How does an antibody grip a helical surface where positive charges lie beside oily and aromatic side chains? Arginine and lysine pay a price for leaving water, while their nonpolar neighbours favor being covered. That is the problem posed by this site on an antitoxin VbhA domain-containing protein.

Target sequence: MYANHEYKSSGIFLDKDIDIVKTAYEAVVSGERDPALSRADVARYVLKMYDRGVVNPSKLQQLAALYFRTKLRVG

Starting antibody Fv: VH: QVQLQQPGAELVKPGASVKLSCKASGYTFTIFDMNWVKQRPGQGLEWIGNIFPASGSTNYNERFKSKATLTVDTSSSTAYMQLSSLTSDDSAVYYCARESVTLGGLDYWGQGTLVTVSA VL: EIVMTQAAPSVPVTPGESVSISCRSSKSLVDLFGSSMLYWFLQRPGQSPQLLIYRASNRFSGVPDRFSGSGSGTAFTLRISRVEAEDVGVYYCLQSLQEPYTFGAGTKLELK

The two are predicted to dock like this:
């Protein structure tokens, strides 16, 4: 799941902002094969990180992947 | 195991500043928001603000913007909150709490630091 | 700022009874993905708060199944079945839909 039309139309986010968020979301979802992975949770976290200033595409993808790997790989 | 360690107490004088610490262990410090919460004796909880350690980005409750400054030291996995220009209204327990956006809100809390402001 | 209201400051209960604690928000807490960003905490005497329920209805790890959360939008309920002595404390609701995060004033559960 990724940002909806409302996110794009807020006036705060440009088309490139949406592309960055979507690309990171898709990379995390495609890179994790855990059936327990919630796509909504991935979308929530990527959007939160972007809002928190992680706007570089590579960094966003790396930190989001780390979060879900750490959380999903207990121990 | 996730743990947030806070000193038990701080005794400070009116007008001074204090820097409260919250040392995290058992998880990757940089990728979870750290929140700070105030509780006056016998009263409820107030959210002060949060900091995202990977970017240093902060959000403050407007009521605390001129009172609190949130920082982190990622090399020591420690979050800090500085309280300035202390008055008796600042006497309270201050908690740090980790935020898990995906599992739960403030899922792990420190034991709190009792700040006492007295002449 | 979203105001969170817990109308009852305290609720007396007899051990073994069931009790409900209410929380209302001044604005809908439903996020972009359809979840209500509402959380319940218990603060036992002398302890820090502990998470009980996340996103309105999900029990946090280790929380007994006698605790359940319900509601969505602006009205929420925490139900405690067969209250035990260890359930004594103050229950807070929290919203994290938007900053500043805000807590209800708390509802103290007391044994009669």
């Amino acid at each position: 799941m990724y940002a909806n039309h409302e996110y794009k139309s807020s006036g705060i986010f440009l088309d490139k902002d949406i592309d960055i968020v979507k690309t990171a979301y898709e990379a995390v979802v495609s890179g994790e094969r855990d059936p327990a992975l919630s796509r909504a949770d991935v979308a929530r976290y990527v959007l939160k990180m972007y809002d928190r200033g992680v706007v570089n595409p590579s960094k966003l993808q790396q930190l989001a992947a780390l979060y879900f790997r750490t959380k999903l790989r207990v121990g | 195991q996730v743990q947030l360690q806070q000193p038990g107490a701080e005794l400070v004088k009116p007008g001074a500043s204090v820097k409260l610490s919250c040392k995290a262990s058992g998880y990757t410090f940089t990728i979870f928001d750290m929140n700070w919460v105030k509780q006056r004796p016998g009263q409820g909880l107030e959210w002060i603000g949060n900091i995202f350690p990977a970017s240093g980005s902060t959000n403050y409750n407007e009521r605390f913007k001129s009172k609190a400054t949130l920082t982190v030291d990622t090399s020591s996995s420690t979050a800090y909150m500085q309280l300035s220009s202390l008055t008796s209204d600042d006497s309270a327990v201050y908690y740090c709490a980790r935020e898990s956006v995906t599992l739960g809100g403030l899922d792990y809390w420190g034991q709190g630091t009792l700040v006492t402001v007295s002449a | 700022e979203i105001v969170m209201t817990q109308a009852a400051p305290s609720v007396p209960v007899t051990p073994g009874e069931s009790v409900s604690i209410s929380c209302r928000s001044s604005k809908s807490l439903v996020d972009l993905f359809g979840s209500s960003m509402l959380y319940w905490f218990l603060q036992r005497p002398g302890q820090s708060p502990q998470l009980l329920i996340y996103r309105a209805s999900n029990r946090f790890s280790g929380v007994p199944d006698r605790f359940s959360g319900s509601g969505s939008g602006t009205a929420f309920t925490l139900r405690i079945s067969r209250v035990e002595a260890e359930d004594v404390g103050v229950y807070y609701c929290l919203q994290s839909l938007q900053e500043p995060y805000t807590f209800g004033a708390g509802t103290k559960l007391e044994l009669k």

All structures and binding effects here are computed estimates that only experiments could confirm. Numbering runs sequentially along each chain, and residues without a heavy-chain or light-chain label belong to the target. Each mutant is built on and compared with the reference, the best design so far.

Heavy-chain Phe32, in CDR-H1, rests on target Tyr67, and light-chain Leu32, in CDR-L1, grazes Glu6. What follows from arginine in place of the phenylalanine and isoleucine in place of the leucine?

Prediction: The mutant scores below the reference. The arginine packs against Tyr67 and hydrogen-bonds to it, but the isoleucine finds no steady partner and the pose shifts. An added positive charge may sit poorly on this basic surface.

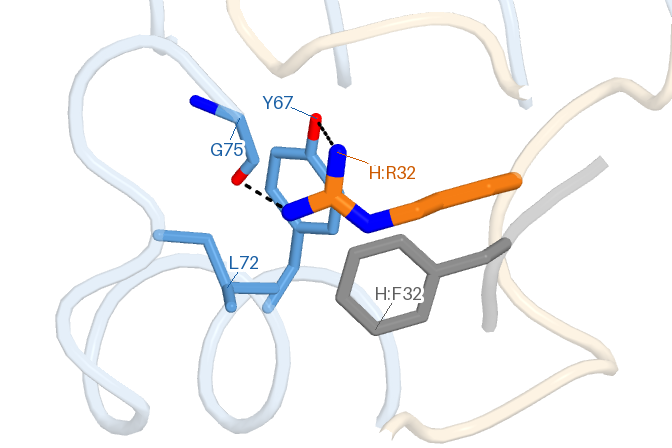
Arginine in place of heavy-chain Phe32, near Tyr67, with the old side chain gray, the new one orange and target residues blue. These views use one predicted model apiece and draw its polar contacts as dashes; the description keeps to bonds found in a majority of the models.

Heavy-chain Asp33 forms salt bridges with Lys48 and Arg52, while light-chain Phe33 covers Ala40, Ala43 and Arg44. What about serine in place of the aspartate and arginine in place of the phenylalanine?

Prediction: Binding is greatly reduced, and no reliable complex emerges. Removing an acid while adding a base probably undermines the charge match.

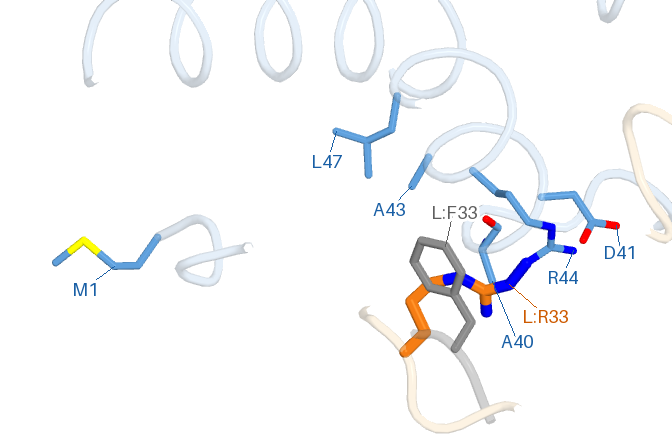
Arginine in place of light-chain Phe33, near Ala40, Ala43 and Arg44.

Heavy-chain Phe52, in CDR-H2, lies against Met49, Arg52 and Val54, and heavy-chain Glu99, in CDR-H3, pairs with Lys48. How does a mutant fare with methionine and aspartate in their respective places, plus tryptophan in place of light-chain Phe33?

Prediction: The modelled interface deteriorates. The tryptophan adds contact with Leu47, but the methionine misses Val54, and heavy-chain Ser100 loses its hydrogen bond to Tyr67. The aspartate, one carbon shorter than glutamate, seems unable to bridge to Lys48.

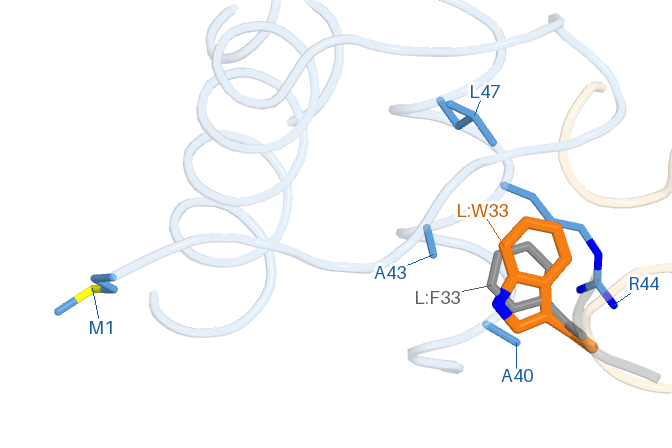
Tryptophan in place of light-chain Phe33, near Ala40, Arg44 and Leu47.

Heavy-chain Ile31 packs against Leu66 and Tyr67, its backbone hydrogen-bonded to Tyr45, and heavy-chain Leu103 leans on Lys71. What happens with leucine in place of the first and threonine in place of the second?

Prediction: The pair is expected to enhance affinity, and becomes the reference. The new leucine keeps the old contacts and also reaches Leu63, perhaps because it branches farther from the backbone. The threonine has no steady contact, and heavy-chain Thr102 moves from Phe68 to Lys71.

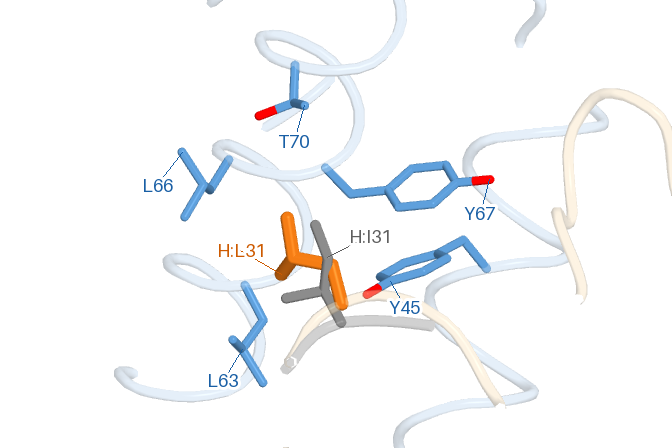
Leucine in place of heavy-chain Ile31, near Tyr45, Leu63, Leu66 and Tyr67.

In CDR-H2, heavy-chain Ala54 touches Leu63 and heavy-chain Thr58 brushes Arg52. What is the effect of asparagine in place of the alanine and valine in place of the threonine?

Prediction: Binding is essentially unchanged, and the reference stays. The asparagine only skims Val54 and Leu63, and the valine skims Arg52, suggesting that both positions are peripheral.

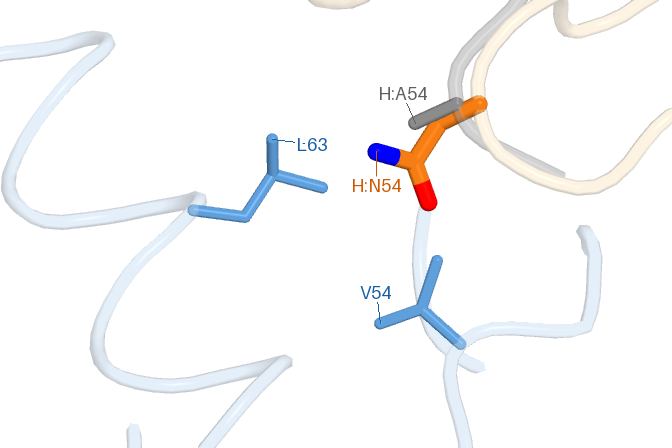
Asparagine in place of heavy-chain Ala54, near Val54 and Leu63.

What comes of tryptophan in place of heavy-chain Glu99, the partner of Lys48, with valine in place of light-chain Phe33, which now touches Met1, Ala40, Ala43 and Arg44?

Prediction: This is a poorer predicted binder. The tryptophan lies against Tyr45 and Lys48 but cannot offset the lysine's charge, and the small valine reaches only Ala40 and Arg44. Either loss could be responsible.

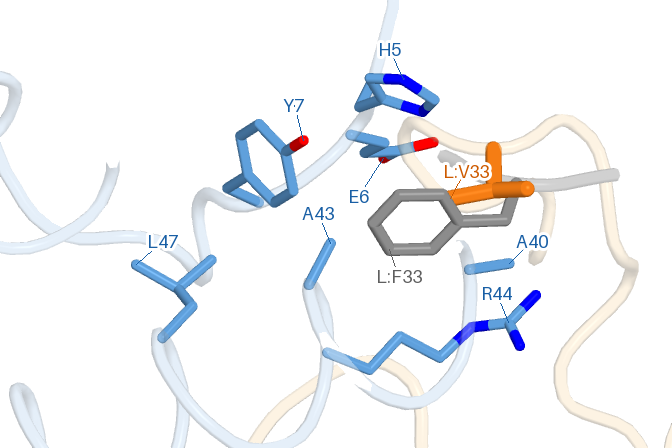
Valine in place of light-chain Phe33, near Ala40, Ala43 and Arg44.

Heavy-chain Asn59 just reaches Arg52, and light-chain Asp31 forms a salt bridge with Arg44. How do tyrosine in place of the asparagine and phenylalanine in place of the aspartate fare?

Prediction: The mutant scores far below the reference and has no dependable pose. Depriving Arg44 of its acidic partner is a plausible cause, though the tyrosine may contribute.

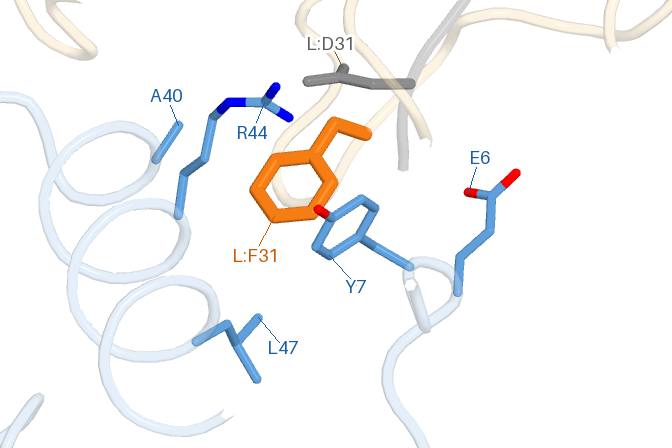
Phenylalanine in place of light-chain Asp31, near Arg44 and Leu47.

Heavy-chain Thr102 touches Asp41 and Lys71, with a backbone hydrogen bond to Tyr67. What results from asparagine in its place, serine in place of light-chain Asp31 (paired with Arg44) and glycine in place of light-chain Leu32 (against Asn4 and Glu6)?

Prediction: The swaps are expected to reduce affinity sharply. The asparagine contacts Asp41 and hydrogen-bonds to Tyr67, but the serine has no stable partner and the glycine hardly meets Glu6. Light-chain Phe33 also leaves Ala40, so a loosened CDR-L1 may be the cause.

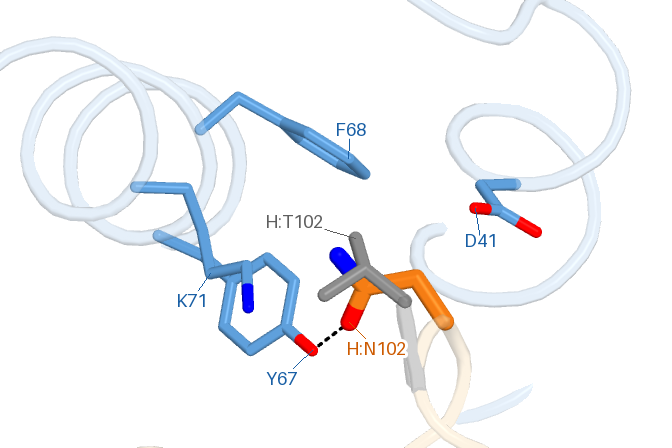
Asparagine in place of heavy-chain Thr102, near Asp41, Tyr67 and Lys71.

Heavy-chain Phe52 covers Met49, Arg52 and Val54, and heavy-chain Ser100 hydrogen-bonds to Tyr67. What do tyrosine in place of the phenylalanine and threonine in place of the serine do?

Prediction: Binding is reduced. The tyrosine keeps the packing and adds a hydrogen bond to Tyr45, while the threonine loses the bond to Tyr67. The extra methyl may crowd CDR-H3, but this trade of contacts does not clearly explain the result.

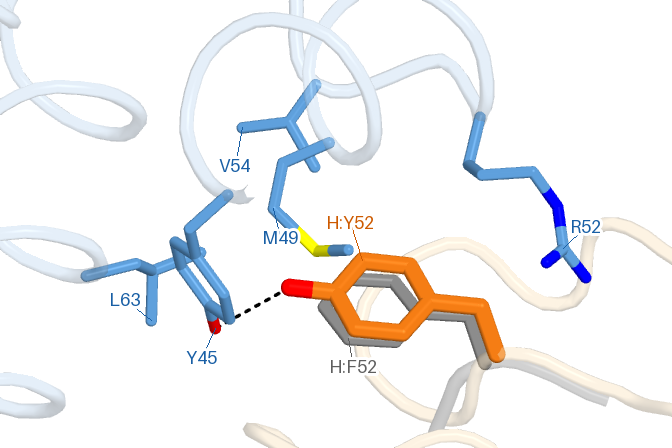
Tyrosine in place of heavy-chain Phe52, near Tyr45, Met49, Arg52 and Val54.

What about glutamate in place of heavy-chain Asp33, which bridges Lys48 and Arg52, with glycine in place of heavy-chain Thr102, which meets Asp41, Tyr67 and Lys71?

Prediction: The modelled interface improves, making this the reference. The glutamate keeps both salt bridges and also packs along Arg52, whereas the glycine only grazes Asp41. Heavy-chain Thr103 now hydrogen-bonds to Lys71, light-chain Tyr101 does so to Lys48, and light-chain Glu99 pairs with Arg52, although heavy-chain Asn50 and Ser57 lose their bonds to that arginine. A longer acid and a more flexible loop may together let the charges settle.

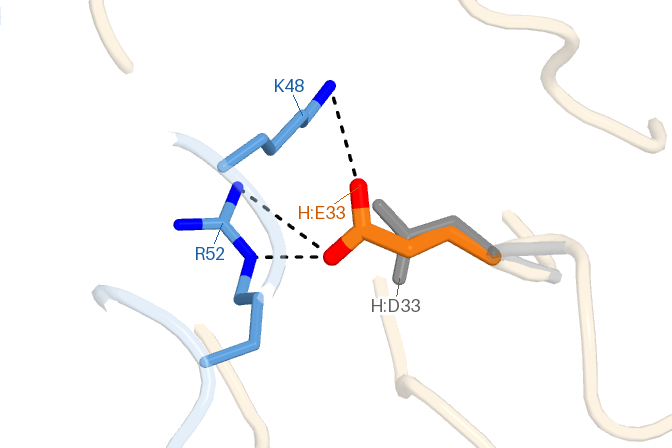
Glutamate in place of heavy-chain Asp33, near Lys48 and Arg52.

Heavy-chain Thr103 hydrogen-bonds to Lys71, and light-chain Leu32 lies against Asn4, Glu6 and Tyr7. What follows from leucine in place of the threonine and isoleucine in place of the leucine?

Prediction: The mutant scores below the reference. Only packing remains at Lys71, and the isoleucine merely brushes Glu6 and Leu47. Both a lost polar bond and poorer coverage of the target's N-terminal stretch may matter.

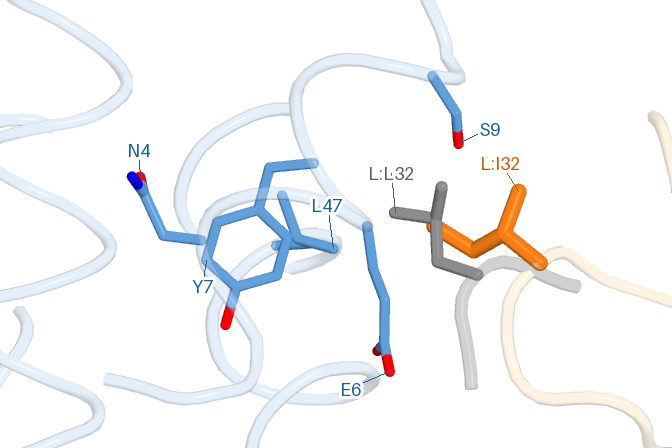
Isoleucine in place of light-chain Leu32, near Asn4, Glu6 and Tyr7.

Heavy-chain Leu31 nestles among Leu63, Leu66 and Tyr67, and heavy-chain Ser57 rests on Arg52. What happens with tyrosine in place of the leucine and glycine in place of the serine?

Prediction: Affinity is expected to fall. The tyrosine keeps the leucine's partners, so the contacts show no clear fault there. The glycine nearly loses Arg52 and light-chain Leu32 slips off Glu6, which may account for the decline.

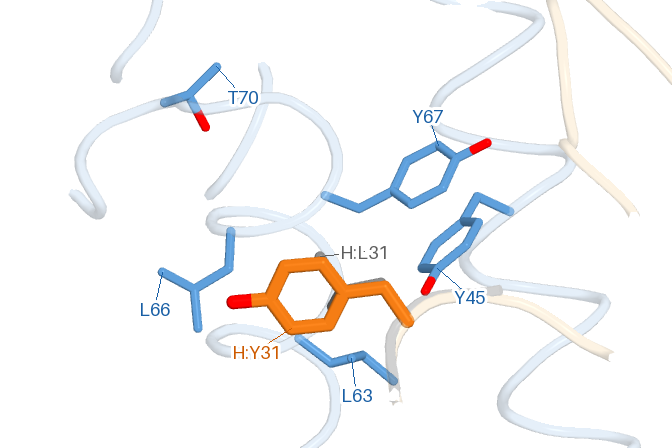
Tyrosine in place of heavy-chain Leu31, near Leu63, Leu66 and Tyr67.

Heavy-chain Phe52 touches Met49, Arg52, Val54 and Leu63. Light-chain Ser35 hydrogen-bonds to Arg44, and light-chain Arg55, in CDR-L2, pairs with Asp41 while lying near the like-charged Arg44. How do leucine, asparagine and lysine fare in their respective places?

Prediction: This is a much poorer predicted binder. The leucine keeps Met49 and Arg52, the asparagine loses the bond to Arg44, and heavy-chain Thr103 loses its bond to Lys71. The lysine preserves both the salt bridge and the repulsion, so Arg44 may be worse off, with one partner fewer and a positive neighbour still present.

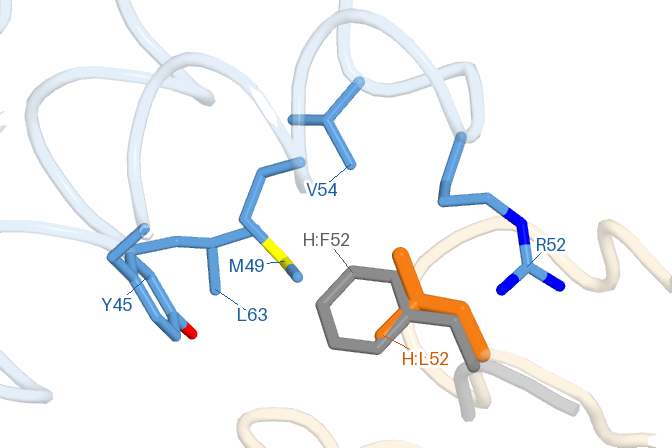
Leucine in place of heavy-chain Phe52, near Met49, Arg52 and Val54.

What is the effect of arginine in place of heavy-chain Ser57, which rests on Arg52, and tryptophan in place of light-chain Asp31, which pairs with Arg44?

Prediction: Binding is greatly reduced. The arginine hydrogen-bonds to the backbone of Asp51, and the tryptophan covers Arg44 and Leu47. Yet the Arg44 salt bridge is gone, as are those from heavy-chain Glu33 and Glu99 to Lys48. The new contacts apparently cannot repay the lost charge pairs.

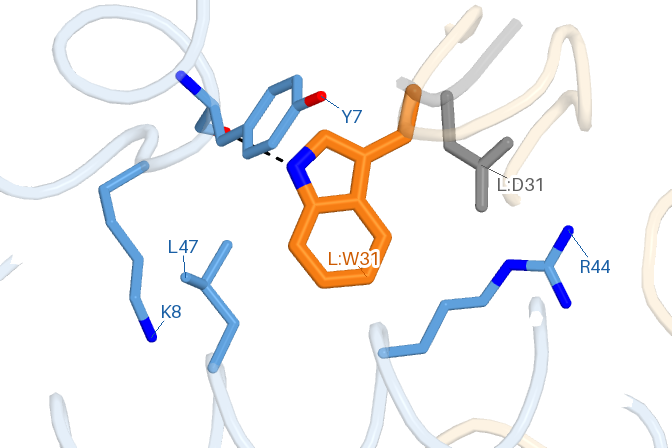
Tryptophan in place of light-chain Asp31, near Arg44 and Leu47.

Heavy-chain Phe52 covers the patch around Met49, light-chain Asp31 holds Arg44, and light-chain Leu32 meets Asn4, Glu6 and Tyr7. What comes of glycine in place of each of the first two and arginine in place of the third?

Prediction: The mutant scores far below the reference, with no trustworthy pose. It probably sacrifices too much packing and charge pairing at once.

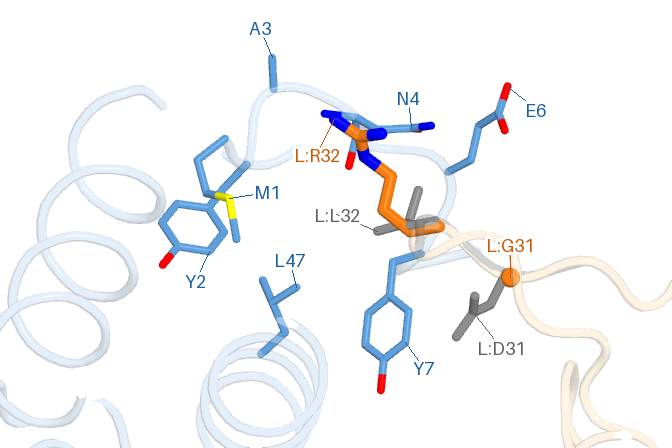
Arginine in place of light-chain Leu32 and glycine in place of light-chain Asp31, laid onto the reference pose near Asn4, Glu6 and Tyr7.

What about leucine in place of heavy-chain Phe52 (over Met49, Arg52, Val54 and Leu63), alanine in place of light-chain Ser35 (bonded to Arg44) and tyrosine in place of light-chain Arg55 (near Asp41 and Arg44)?

Prediction: Binding is improved, and this mutant becomes the reference. The leucine again touches Met49 and Arg52, while the alanine grazes Arg44 and the tyrosine grazes Asp41 and Arg44. The earlier mutant with this leucine did far worse, so the difference lies in the light-chain pair. Removing the positive charge beside Arg44 plausibly outweighs the lost salt bridge and hydrogen bond.

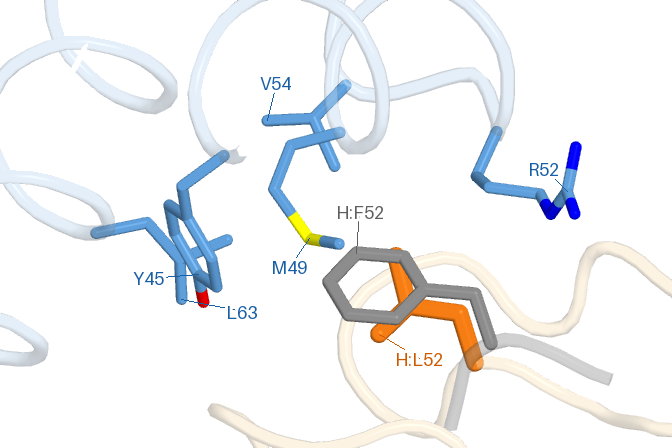
Leucine in place of heavy-chain Phe52, near Met49, Arg52 and Leu63.

Heavy-chain Phe32 lies against Tyr67 and Lys71, and heavy-chain Asp107, in CDR-H3, just reaches Lys71. What results from tryptophan in place of the phenylalanine and tyrosine in place of the aspartate?

Prediction: The swaps are expected to reduce affinity severely, and no reliable complex forms in the model. Extra bulk and the loss of an acid near Lys71 are both possible causes.

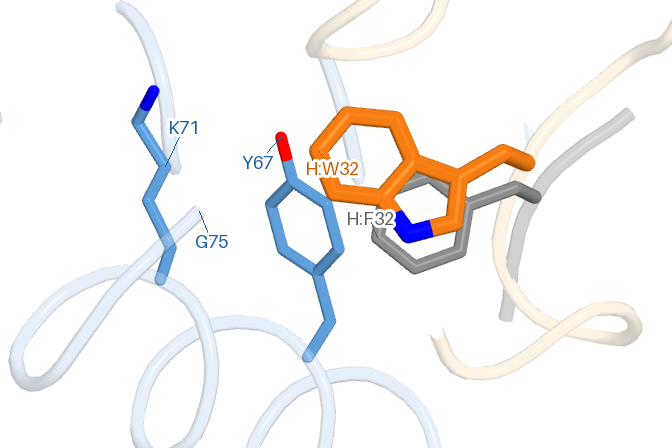
Tryptophan in place of heavy-chain Phe32, near Tyr67 and Lys71.

The best design carries heavy-chain Leu31, Glu33, Leu52, Gly102 and Thr103 with light-chain Ala35 and Tyr55. It is a far better predicted binder than the starting antibody, and its interface is modelled with confidence.

Final antibody Fv: VH: QVQLQQPGAELVKPGASVKLSCKASGYTFTLFEMNWVKQRPGQGLEWIGNILPASGSTNYNERFKSKATLTVDTSSSTAYMQLSSLTSDDSAVYYCARESVGTGGLDYWGQGTLVTVSA VL: EIVMTQAAPSVPVTPGESVSISCRSSKSLVDLFGASMLYWFLQRPGQSPQLLIYYASNRFSGVPDRFSGSGSGTAFTLRISRVEAEDVGVYYCLQSLQEPYTFGAGTKLELK

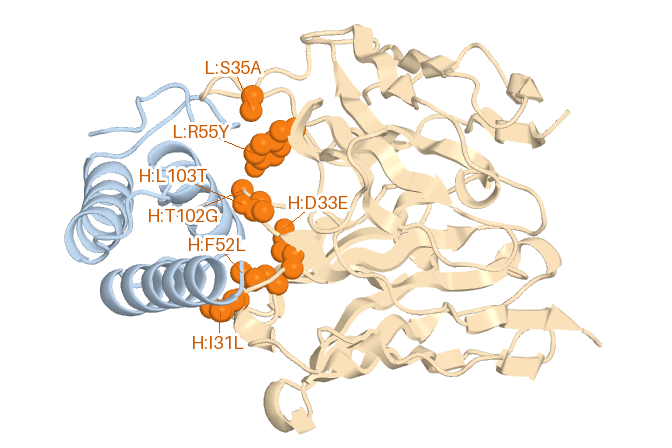
The whole final complex, with the target pale blue, the binder pale orange and side chains that differ from the start as orange spheres.

The predictions favor a binder that meets the target's positive charges with acids of sufficient reach: light-chain Asp31 for Arg44, heavy-chain Glu33 and Glu99 for Lys48, and heavy-chain Glu33 and light-chain Glu99 for Arg52. Around these, they favor nonpolar packing, with heavy-chain Leu31 on Leu63, Leu66 and Tyr67, heavy-chain Phe32 on Tyr67 and Lys71, heavy-chain Leu52 on Met49, and light-chain Phe33 across Ala40, Ala43, Arg44 and Leu47. In CDR-H3, heavy-chain Val101 packs on Arg44 and Tyr45, while small residues appear to suit Lys71, which hydrogen-bonds to heavy-chain Ser100 and the backbone of heavy-chain Thr103.

Because the swaps came in groups, these preferences remain inferences. The predictions argue against removing or shortening the bridging acids, placing positive charge beside Arg44, and trading a salt bridge for aromatic bulk.